# A minibinder against a PAN domain-containing protein

The target is a PAN domain-containing protein from Alphaproteobacteria.

Target sequence: MRRLFHGTWLAAGMAVFAVQAGAEEQHCRFYPKAGLIASAYDIVGAEACKAACVETEGCAAWSYTPHNFRPETGPGWCRLMAAVDEEVDDDRDYCGRL

Starting minibinder: MEEALEKLKEYLKNPENRKLFKKYFKKFKEEAKGEDPATAKNLFLDALMEVYVEAKDEESYELFQAIVSLTQSLSPEEFEEFIKKVEELVQ

The predicted pose of the binder on its target:
Amino acid sequence: MRRLFHGTWLAAGMAVFAVQAGAEEQHCRFYPKAGLIASAYDIVGAEACKAACVETEGCAAWSYTPHNFRPETGPGWCRLMAAVDEEVDDDRDYCGRL
Amino acid sequence: MEEALEKLKEYLKNPENRKLFKKYFKKFKEEAKGEDPATAKNLFLDALMEVYVEAKDEESYELFQAIVSLTQSLSPEEFEEFIKKVEELVQ
């Protein structure tokens, strides 16, 4: 899939694919403080966590911590929030804003 | 409540587990000062997530899931009582 940037592109390869992916998921962790809507531990995968946020009224952001031992198949921690108090870099977690 | 506390007590017998839990429990206590009860619960849930992220065995995973579920079900008064009991175990 291509973006509609025509003419002379200086970006090597499809850097815009990374931007598109960054709009949905990235390696980070959100801390909601007062804004927490739900903390779920039966959701498998960052995409499912995001979907839960999309389907939850008032949810503006999500943060997903994969299962420690079965990160691809085990349920992780999905936190849905109306507001983000703090964002930190994290190598294993995924987070995003709607 | 009592079942979760007993399991936590067993978990804390391991010195590495105790050190890990105590680290984030202390951080929770400092951050929760002056906050309303709902925010304090959220901060405690954050602390449990931090411990979970560093946990190295599946048995502890189930314990923390149970504590999360319990915490979310507690009234403000029950939560305060629970945290006092957890603090006694961590001593």

All structures here are computed models, and every effect on binding is a prediction rather than a measurement.

## Helix 3 and the target surface it faces

The first variant puts phenylalanine in place of Thr39, in the binder's helix 3, and tyrosine in place of Gln65, in helix 4. It is predicted to bind better than the starting design, and both mutations are kept. Thr39 lies against the target's Lys33, whereas Phe39 finds a hydrophobic partner in the target's Leu36. Gln65 hydrogen-bonds to the backbone of the target's Tyr41, a residue that Tyr65 at this stage only grazes.

The whole binder also shifts. Its Asp46 gains a hydrogen bond to the target's Ser39, and its Val53 moves from the target's Arg92 to Thr65. Less favorably, its Lys56 approaches the like charge of that arginine, and its Ala55 backbone loses a hydrogen bond to the target's Asn68. The gain cannot be assigned to either mutation alone.

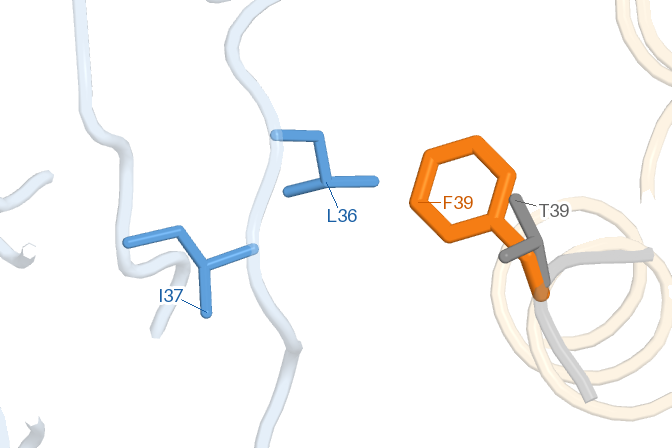
Phenylalanine (orange) in place of Thr39 (gray), with the target's Leu36 and Ile37 in blue and the old binder laid onto the new pose. Dashes in these pictures mark polar contacts in a single prediction; the text goes by what most predictions agree on, which may be fewer bonds.

Glutamine in place of Asn42 and serine in place of Val53, both in helix 3, are together predicted to diminish binding, and neither is kept. Gln42 touches the target's Leu36 and still hydrogen-bonds to its Ser39, but lacks the bond that Asn42 makes to that serine's backbone. Ser53 trades valine's packing against the target's Thr65 for hydrogen bonds to its Arg29 and Arg92. Polar groups must shed water to pair, so the new bonds may not repay what is lost.

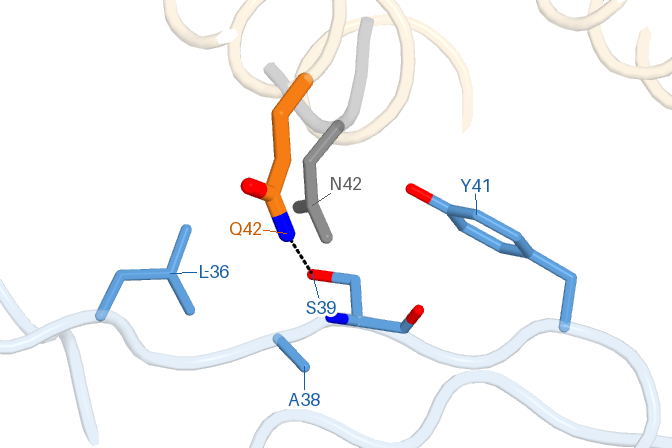
Glutamine in place of Asn42, beside the target's Leu36, Ala38, Ser39 and Tyr41.

With methionine in place of Glu50, in helix 3, the binder is predicted to bind worse, so glutamate stays. Glu50 rests against the target's Trp77, a ring that might seem a good partner for methionine. The variant cannot be placed reliably on the target, however, and its contacts are unknown. Losing the negative charge is one possible cause.

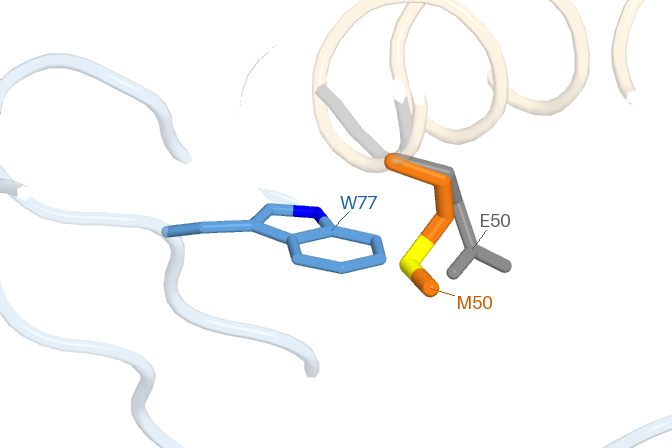
Methionine in place of Glu50 near the target's Trp77, with the variant laid onto the earlier design's pose.

Methionine in place of Asn42, in helix 3, is predicted to boost binding and joins the best design so far. Asparagine's hydrogen bonds to the target's Ser39 give way to packing across the target's Leu36, Ala38 and Ser39, while the Met42 backbone hydrogen-bonds to the target's Tyr41. This largely nonpolar patch seems to suit a flexible hydrophobic side chain better than an amide.

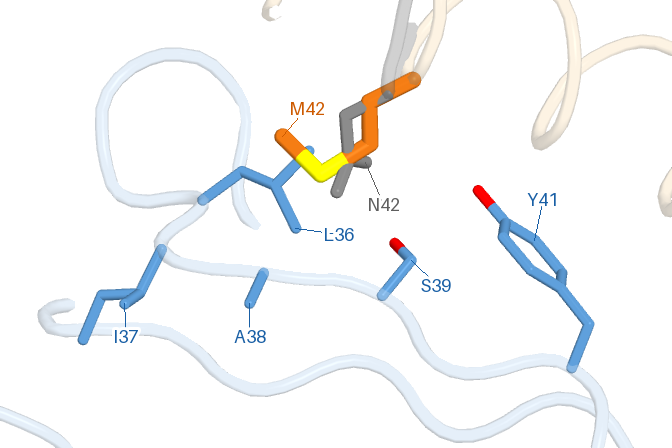
Methionine in place of Asn42, with the target's Leu36, Ile37, Ala38, Ser39 and Tyr41.

A variant with glutamine in place of Glu35, in the loop before helix 3, is predicted to bind worse and is set aside. Neither residue makes a lasting contact with the target. Elsewhere, the binder's Tyr52 loses a hydrogen bond to the target's His67, but nothing at the mutated site explains the result.

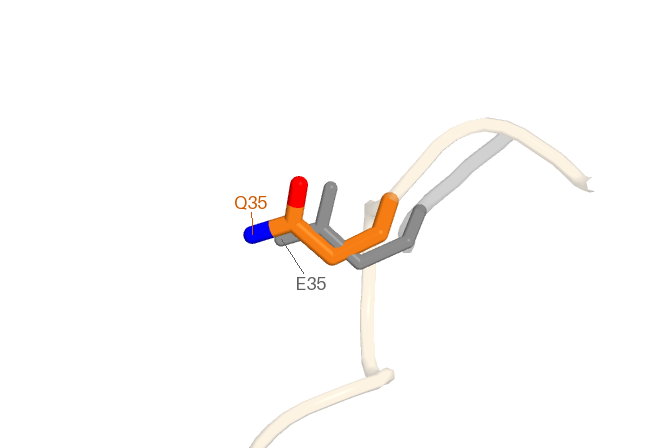
Glutamine in place of Glu35, with no target residue close enough to be drawn.

## The target's loop around His67 and Asn68

Arginine in place of Tyr61, in helix 4, is predicted to diminish binding sharply, and tyrosine is retained. Tyr61 leans on the target's His67, while the arginine variant has no dependable modeled position from which to read contacts. A flexible, charged side chain is plausibly a poor substitute for an aromatic ring against this loop, which carries its own positive charge at Arg70.

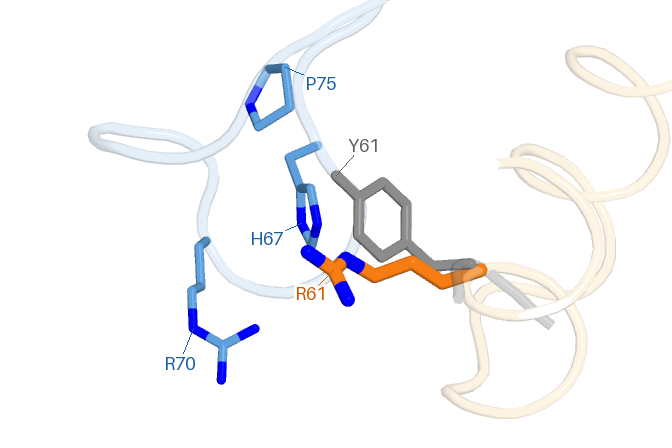
Arginine in place of Tyr61 near the target's His67, Arg70 and Pro75, with the variant laid onto the earlier design's pose.

The next variant has arginine in place of Lys9, in helix 1, and alanine in place of Tyr52, near the end of helix 3. It is predicted to bind far better, and both mutations are carried forward. Position 9 has no stable contact with the target before or after. Tyr52 hydrogen-bonds to the target's His67 and Asn68 and packs against the latter, whereas Ala52 keeps only the bond from its own backbone to Asn68.

Nearby, however, the backbones of the binder's Val53 and Ala55 gain hydrogen bonds to that same asparagine, and the Val53 backbone also reaches the target's Arg92. The binder's Met42 loses its backbone bond to the target's Tyr41. Removing a bulky ring may let the helix end settle against the target's loop, although no variant separates this effect from that of Arg9.

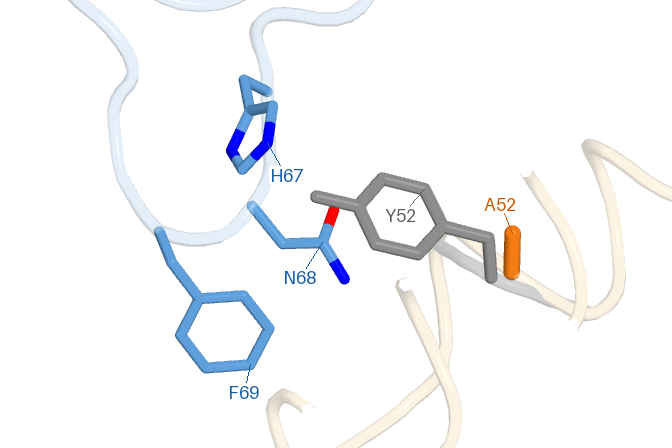
Alanine in place of Tyr52, facing the target's His67, Asn68 and Phe69.

Leucine in place of Met49, combined with tyrosine in place of Ala52, is predicted to diminish binding greatly, and this helix 3 pair is dropped. In the best design so far, Met49 lies against the target's Tyr41 and Trp77, and the Ala52 backbone bonds to the target's Asn68. The variant's placement is too uncertain for a comparison of contacts. Branched leucine may fit the rings poorly, the returning tyrosine may crowd the loop, or both.

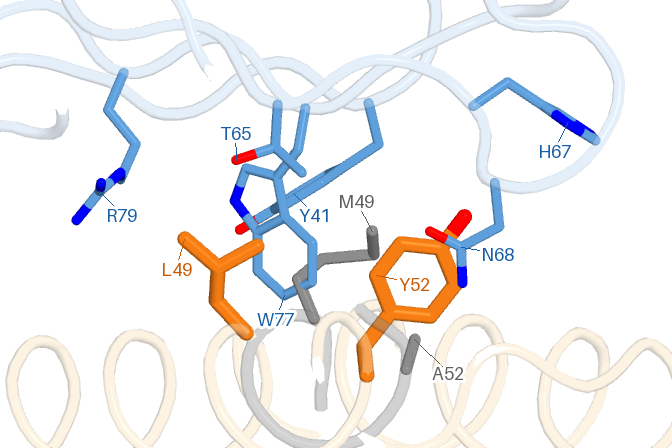
Leucine in place of Met49 and tyrosine in place of Ala52, among the target's Tyr41, Thr65, His67, Asn68, Trp77 and Arg79.

## Helix 3 beside the target's Leu36 and Tyr41

With leucine in place of Phe39, early in helix 3, the design is predicted to bind far worse, so phenylalanine remains. Phe39 rests on the target's Leu36, but Leu39 holds no persistent contact with the target. Both side chains are hydrophobic, which suggests that the reach and broad face of the ring are what count here.

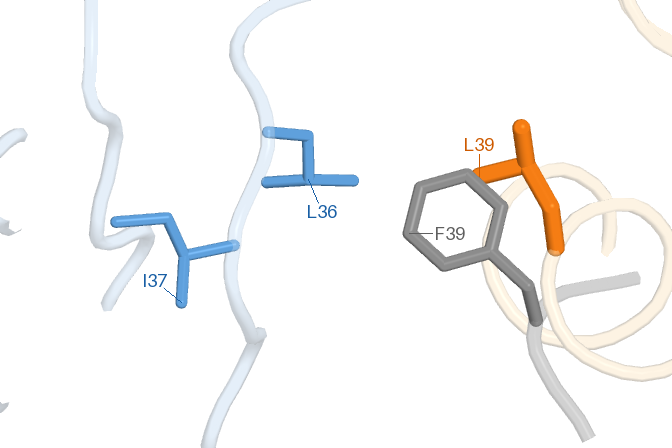
Leucine in place of Phe39, near the target's Leu36 and Ile37.

Methionine in place of Leu45, in the middle of helix 3, is predicted to boost binding and is adopted. Both side chains sit against the target's Tyr41, and the binder's Met42 loses a contact with the target's Ile37, so the contacts offer no clear reason for the gain. Methionine's flexible chain and polarizable sulfur may simply fit the aromatic ring more closely.

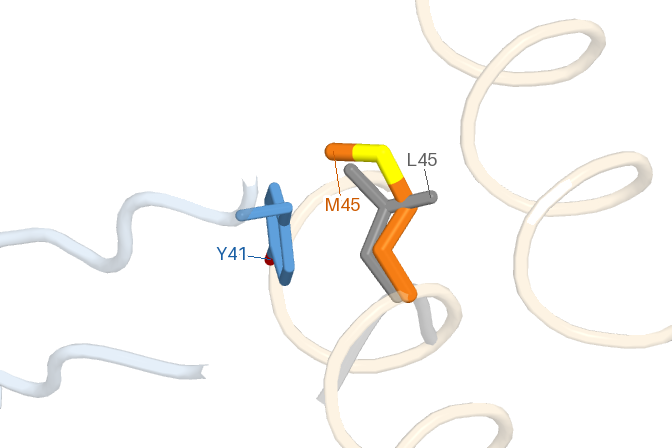
Methionine in place of Leu45, next to the target's Tyr41.

## The margins of the interface and beyond

A variant carrying proline in place of Ser69 and lysine in place of Ser73, both in helix 4, is predicted to bind much worse and is discarded. Neither position engages the target steadily in either design. The binder's Phe64 gains contact with the target's Tyr41, but its Glu50 loses a salt bridge to the target's Arg29. Its Val53 and Ala55 also lose backbone bonds to the target's Arg92 and Asn68, respectively. Proline lacks the amide hydrogen that a helix uses, so it may distort helix 4, though the lysine could also contribute.

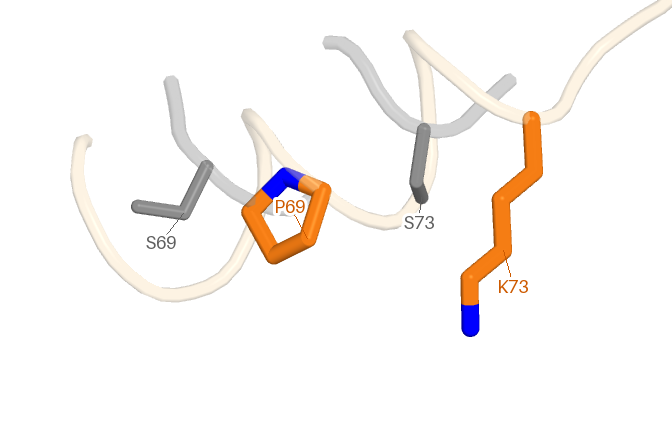
Proline in place of Ser69 and lysine in place of Ser73, with no target residue near enough to show.

Threonine in place of Asp57, in the loop before helix 4, and isoleucine in place of Thr71, within that helix, are predicted to diminish binding severely. Neither is kept. Position 57 only brushes the target's Phe69 in both designs, and position 71 has no regular partner on the target. The binder's Tyr65 gains packing against the target's Pro75, while its Ala55 loses the backbone bond to the target's Asn68. These modest changes leave the size of the drop unexplained.

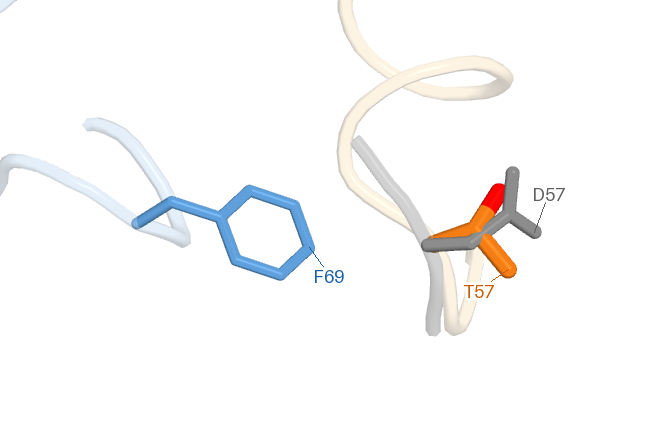
Threonine in place of Asp57, near the target's Phe69.

Alanine in place of Ile83, in helix 5, is predicted to leave binding about the same, and the best design so far keeps isoleucine. Neither side chain has a sustained contact with the target, which is consistent with a position that contributes little to recognition.

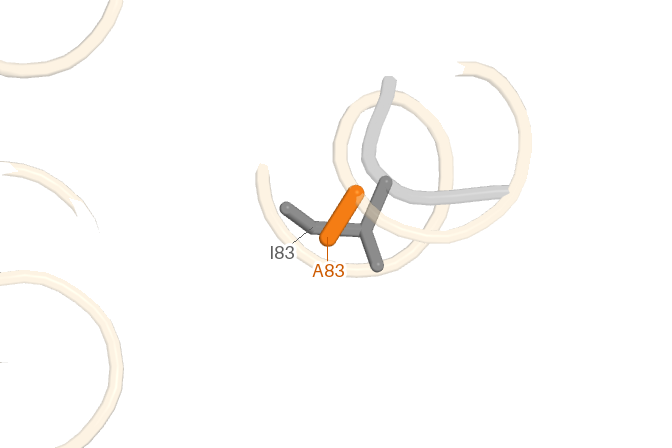
Alanine in place of Ile83, with no target residue within drawing range.

## The end of helix 3 and its neighbors

Threonine in place of Ala52, in helix 3, together with leucine in place of Tyr61, in helix 4, gives a variant that is predicted to bind far worse and is not retained. Leu61 still touches the target's His67 and Phe69 but lacks tyrosine's packing and hydrogen bond at the target's Asn68. Thr52 keeps its backbone bond to that asparagine, yet the binder's Val53 loses its bonds to the target's Asn68 and Arg92, and the salt bridge from Glu50 to the target's Arg29 disappears. Either the added bulk at position 52 or the missing phenol at 61 could loosen this region.

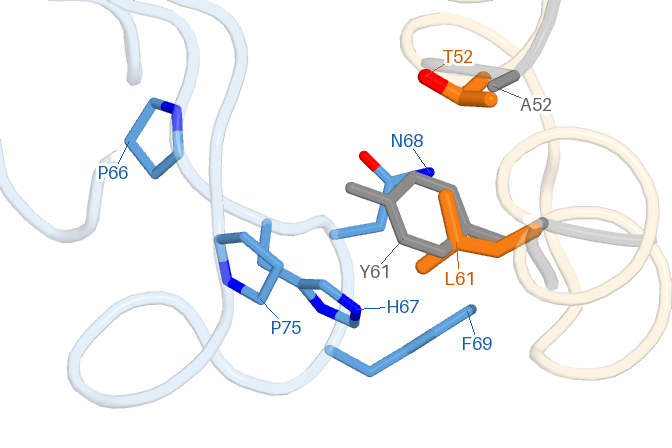
Leucine in place of Tyr61 and threonine in place of Ala52, with the target's Pro66, His67, Asn68, Phe69 and Pro75.

When threonine in place of Ala52 is paired with serine in place of Val53, the binder is predicted to bind much worse, and both mutations are left behind. Position 52 again holds its backbone bond to the target's Asn68. Ser53 keeps the backbone bond to the target's Arg92 but loses the one to Asn68, along with valine's packing on the target's Thr65. That packing is absent from both variants containing Ser53, which hints that serine is too small or too polar here, although it is never tested alone.

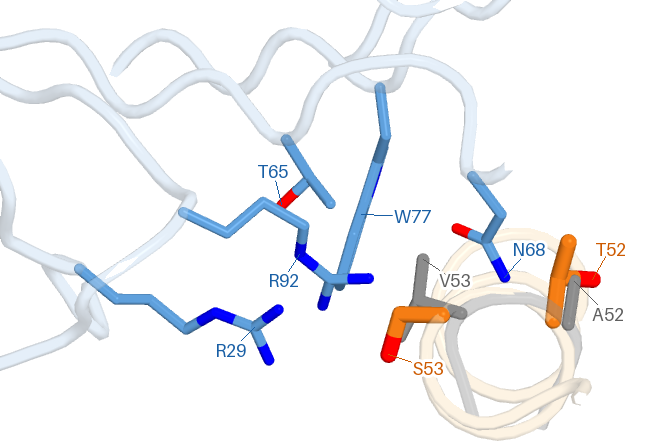
Serine in place of Val53 and threonine in place of Ala52, amid the target's Arg29, Thr65, Asn68, Trp77 and Arg92.

Isoleucine in place of Val53, with aspartate in place of Lys56 in the following loop, is predicted to diminish binding, so the best design so far stands. Ile53 reaches the target's Trp77 as well as its Thr65 but gives up the backbone bond to its Arg92. Where Lys56 skims the target's Phe69, Asp56 hydrogen-bonds to the target's Asn68. Meanwhile, the binder's Ala52 and Ala55 lose their backbone bonds to that asparagine, and its Tyr65 loses a bond to the backbone of the target's Tyr41. The new contacts apparently fail to make up for the disturbed network.

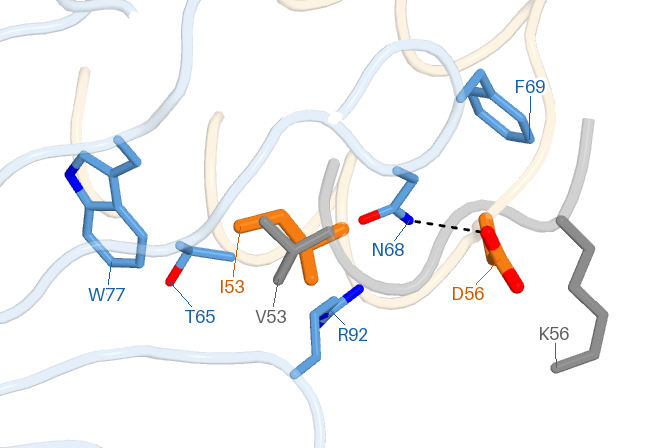
Isoleucine in place of Val53 and aspartate in place of Lys56, with the target's Thr65, Asn68, Phe69, Trp77 and Arg92.

## Around the target's Trp77 and Tyr41

Glutamine in place of Glu50, in helix 3, is predicted to diminish binding greatly, and glutamate is kept. Gln50 preserves the packing against the target's Trp77 but cannot form the salt bridge to the target's Arg29. Since the side chains are nearly the same shape, the comparison points to the negative charge, in agreement with the earlier methionine variant at this position.

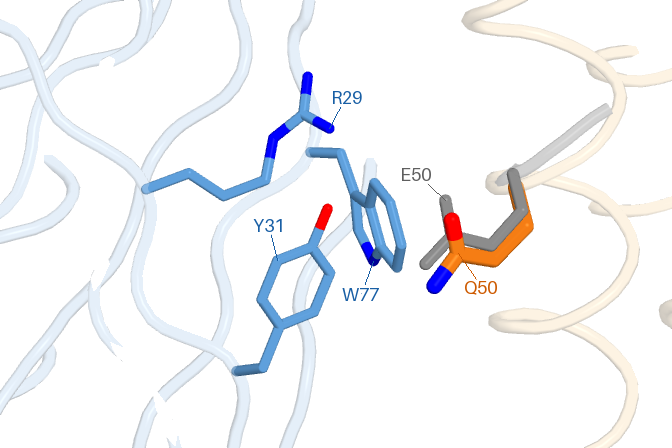
Glutamine in place of Glu50, beside the target's Arg29, Tyr31 and Trp77.

A binder with tryptophan in place of Met49, in helix 3, is predicted to bind far worse, so methionine stays. Either side chain lies against the target's Tyr41 and Trp77, but with Trp49 the binder's Tyr65 loses its hydrogen bonds to the backbone of the target's Pro75 and Gly76. The large, rigid indole may displace its neighbors where methionine can bend to fit, a reading that also suits the variant containing Leu49.

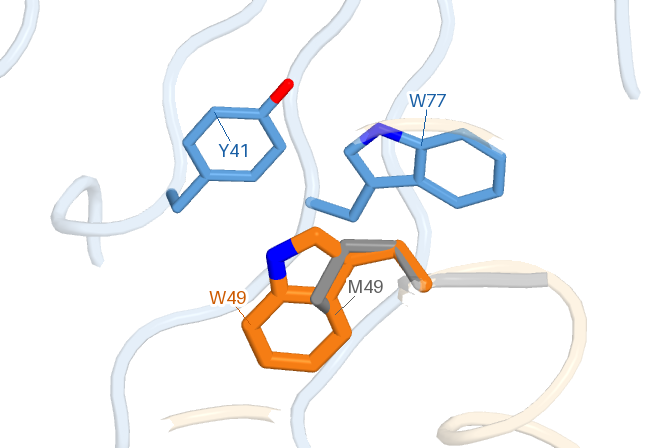
Tryptophan in place of Met49, with the target's Tyr41 and Trp77.

Phenylalanine in place of Tyr65, in helix 4, is predicted to diminish binding and is not adopted. The ring still rests against the target's Tyr41, but the hydrogen bonds to the target's backbone at Tyr41, Pro75 and Gly76 vanish. The mutation removes only the hydroxyl, so that group appears to anchor the ring in a way that packing alone cannot.

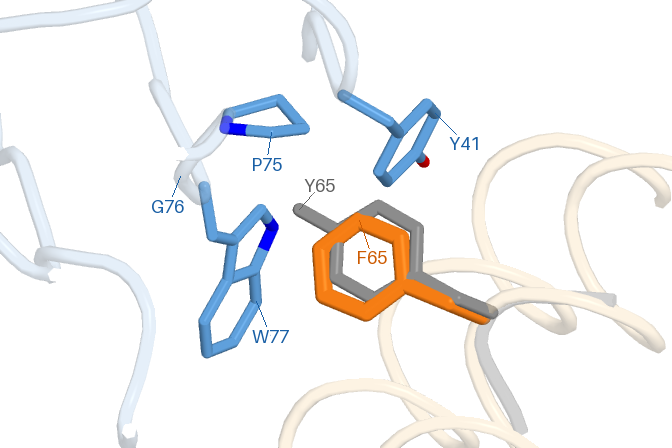
Phenylalanine in place of Tyr65, near the target's Tyr41, Pro75, Gly76 and Trp77.

## The interface as a whole

The best design overall differs from the start by Arg9, Phe39, Met42, Met45, Ala52 and Tyr65. It is predicted to bind far better than the starting design, and its interface is modeled with confidence.

Final sequence: MEEALEKLREYLKNPENRKLFKKYFKKFKEEAKGEDPAFAKMLFMDALMEVAVEAKDEESYELFYAIVSLTQSLSPEEFEEFIKKVEELVQ

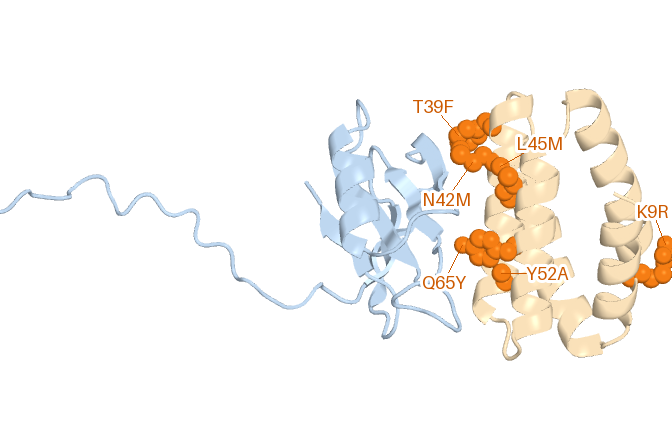
The final complex, with the target in pale blue, the binder in pale orange and the side chains that differ from the start as orange spheres.

Along the binder's helix 3, the predictions favor a hydrophobic face with particular shapes: an aromatic ring at position 39 for the target's Leu36, methionine at 42 across its Leu36, Ala38 and Ser39, methionine at 45 against its Tyr41, and methionine at 49 against its Tyr41 and Trp77. They also favor a negative charge at binder position 50, opposite the target's Arg29. At the helix end, the favored combination is a small alanine at 52 and valine at 53, with the binder's backbone at 52, 53 and 55 bonding to the target's Asn68. That preference rests on paired mutations.

On helix 4, the predictions favor tyrosine at 61, against the target's His67, Asn68 and Phe69, and tyrosine at 65, where the hydroxyl reaches the target's backbone. Other modeled contacts are untested by mutation: the binder's Asp46 hydrogen-bonds to the target's Ser39, Tyr41 and Trp77, its Glu58 and Glu62 pair with the target's Arg70, and its Val68 touches the target's Tyr41.

In the binder, the predictions disfavor leucine at 39, tryptophan at 49, a neutral residue at 50, arginine at 61 and loss of the hydroxyl at 65. With less certainty about the cause, they also weigh against glutamine at 35, proline within helix 4, and changes around 52 and 53 that weaken the backbone's hold on the target's Asn68.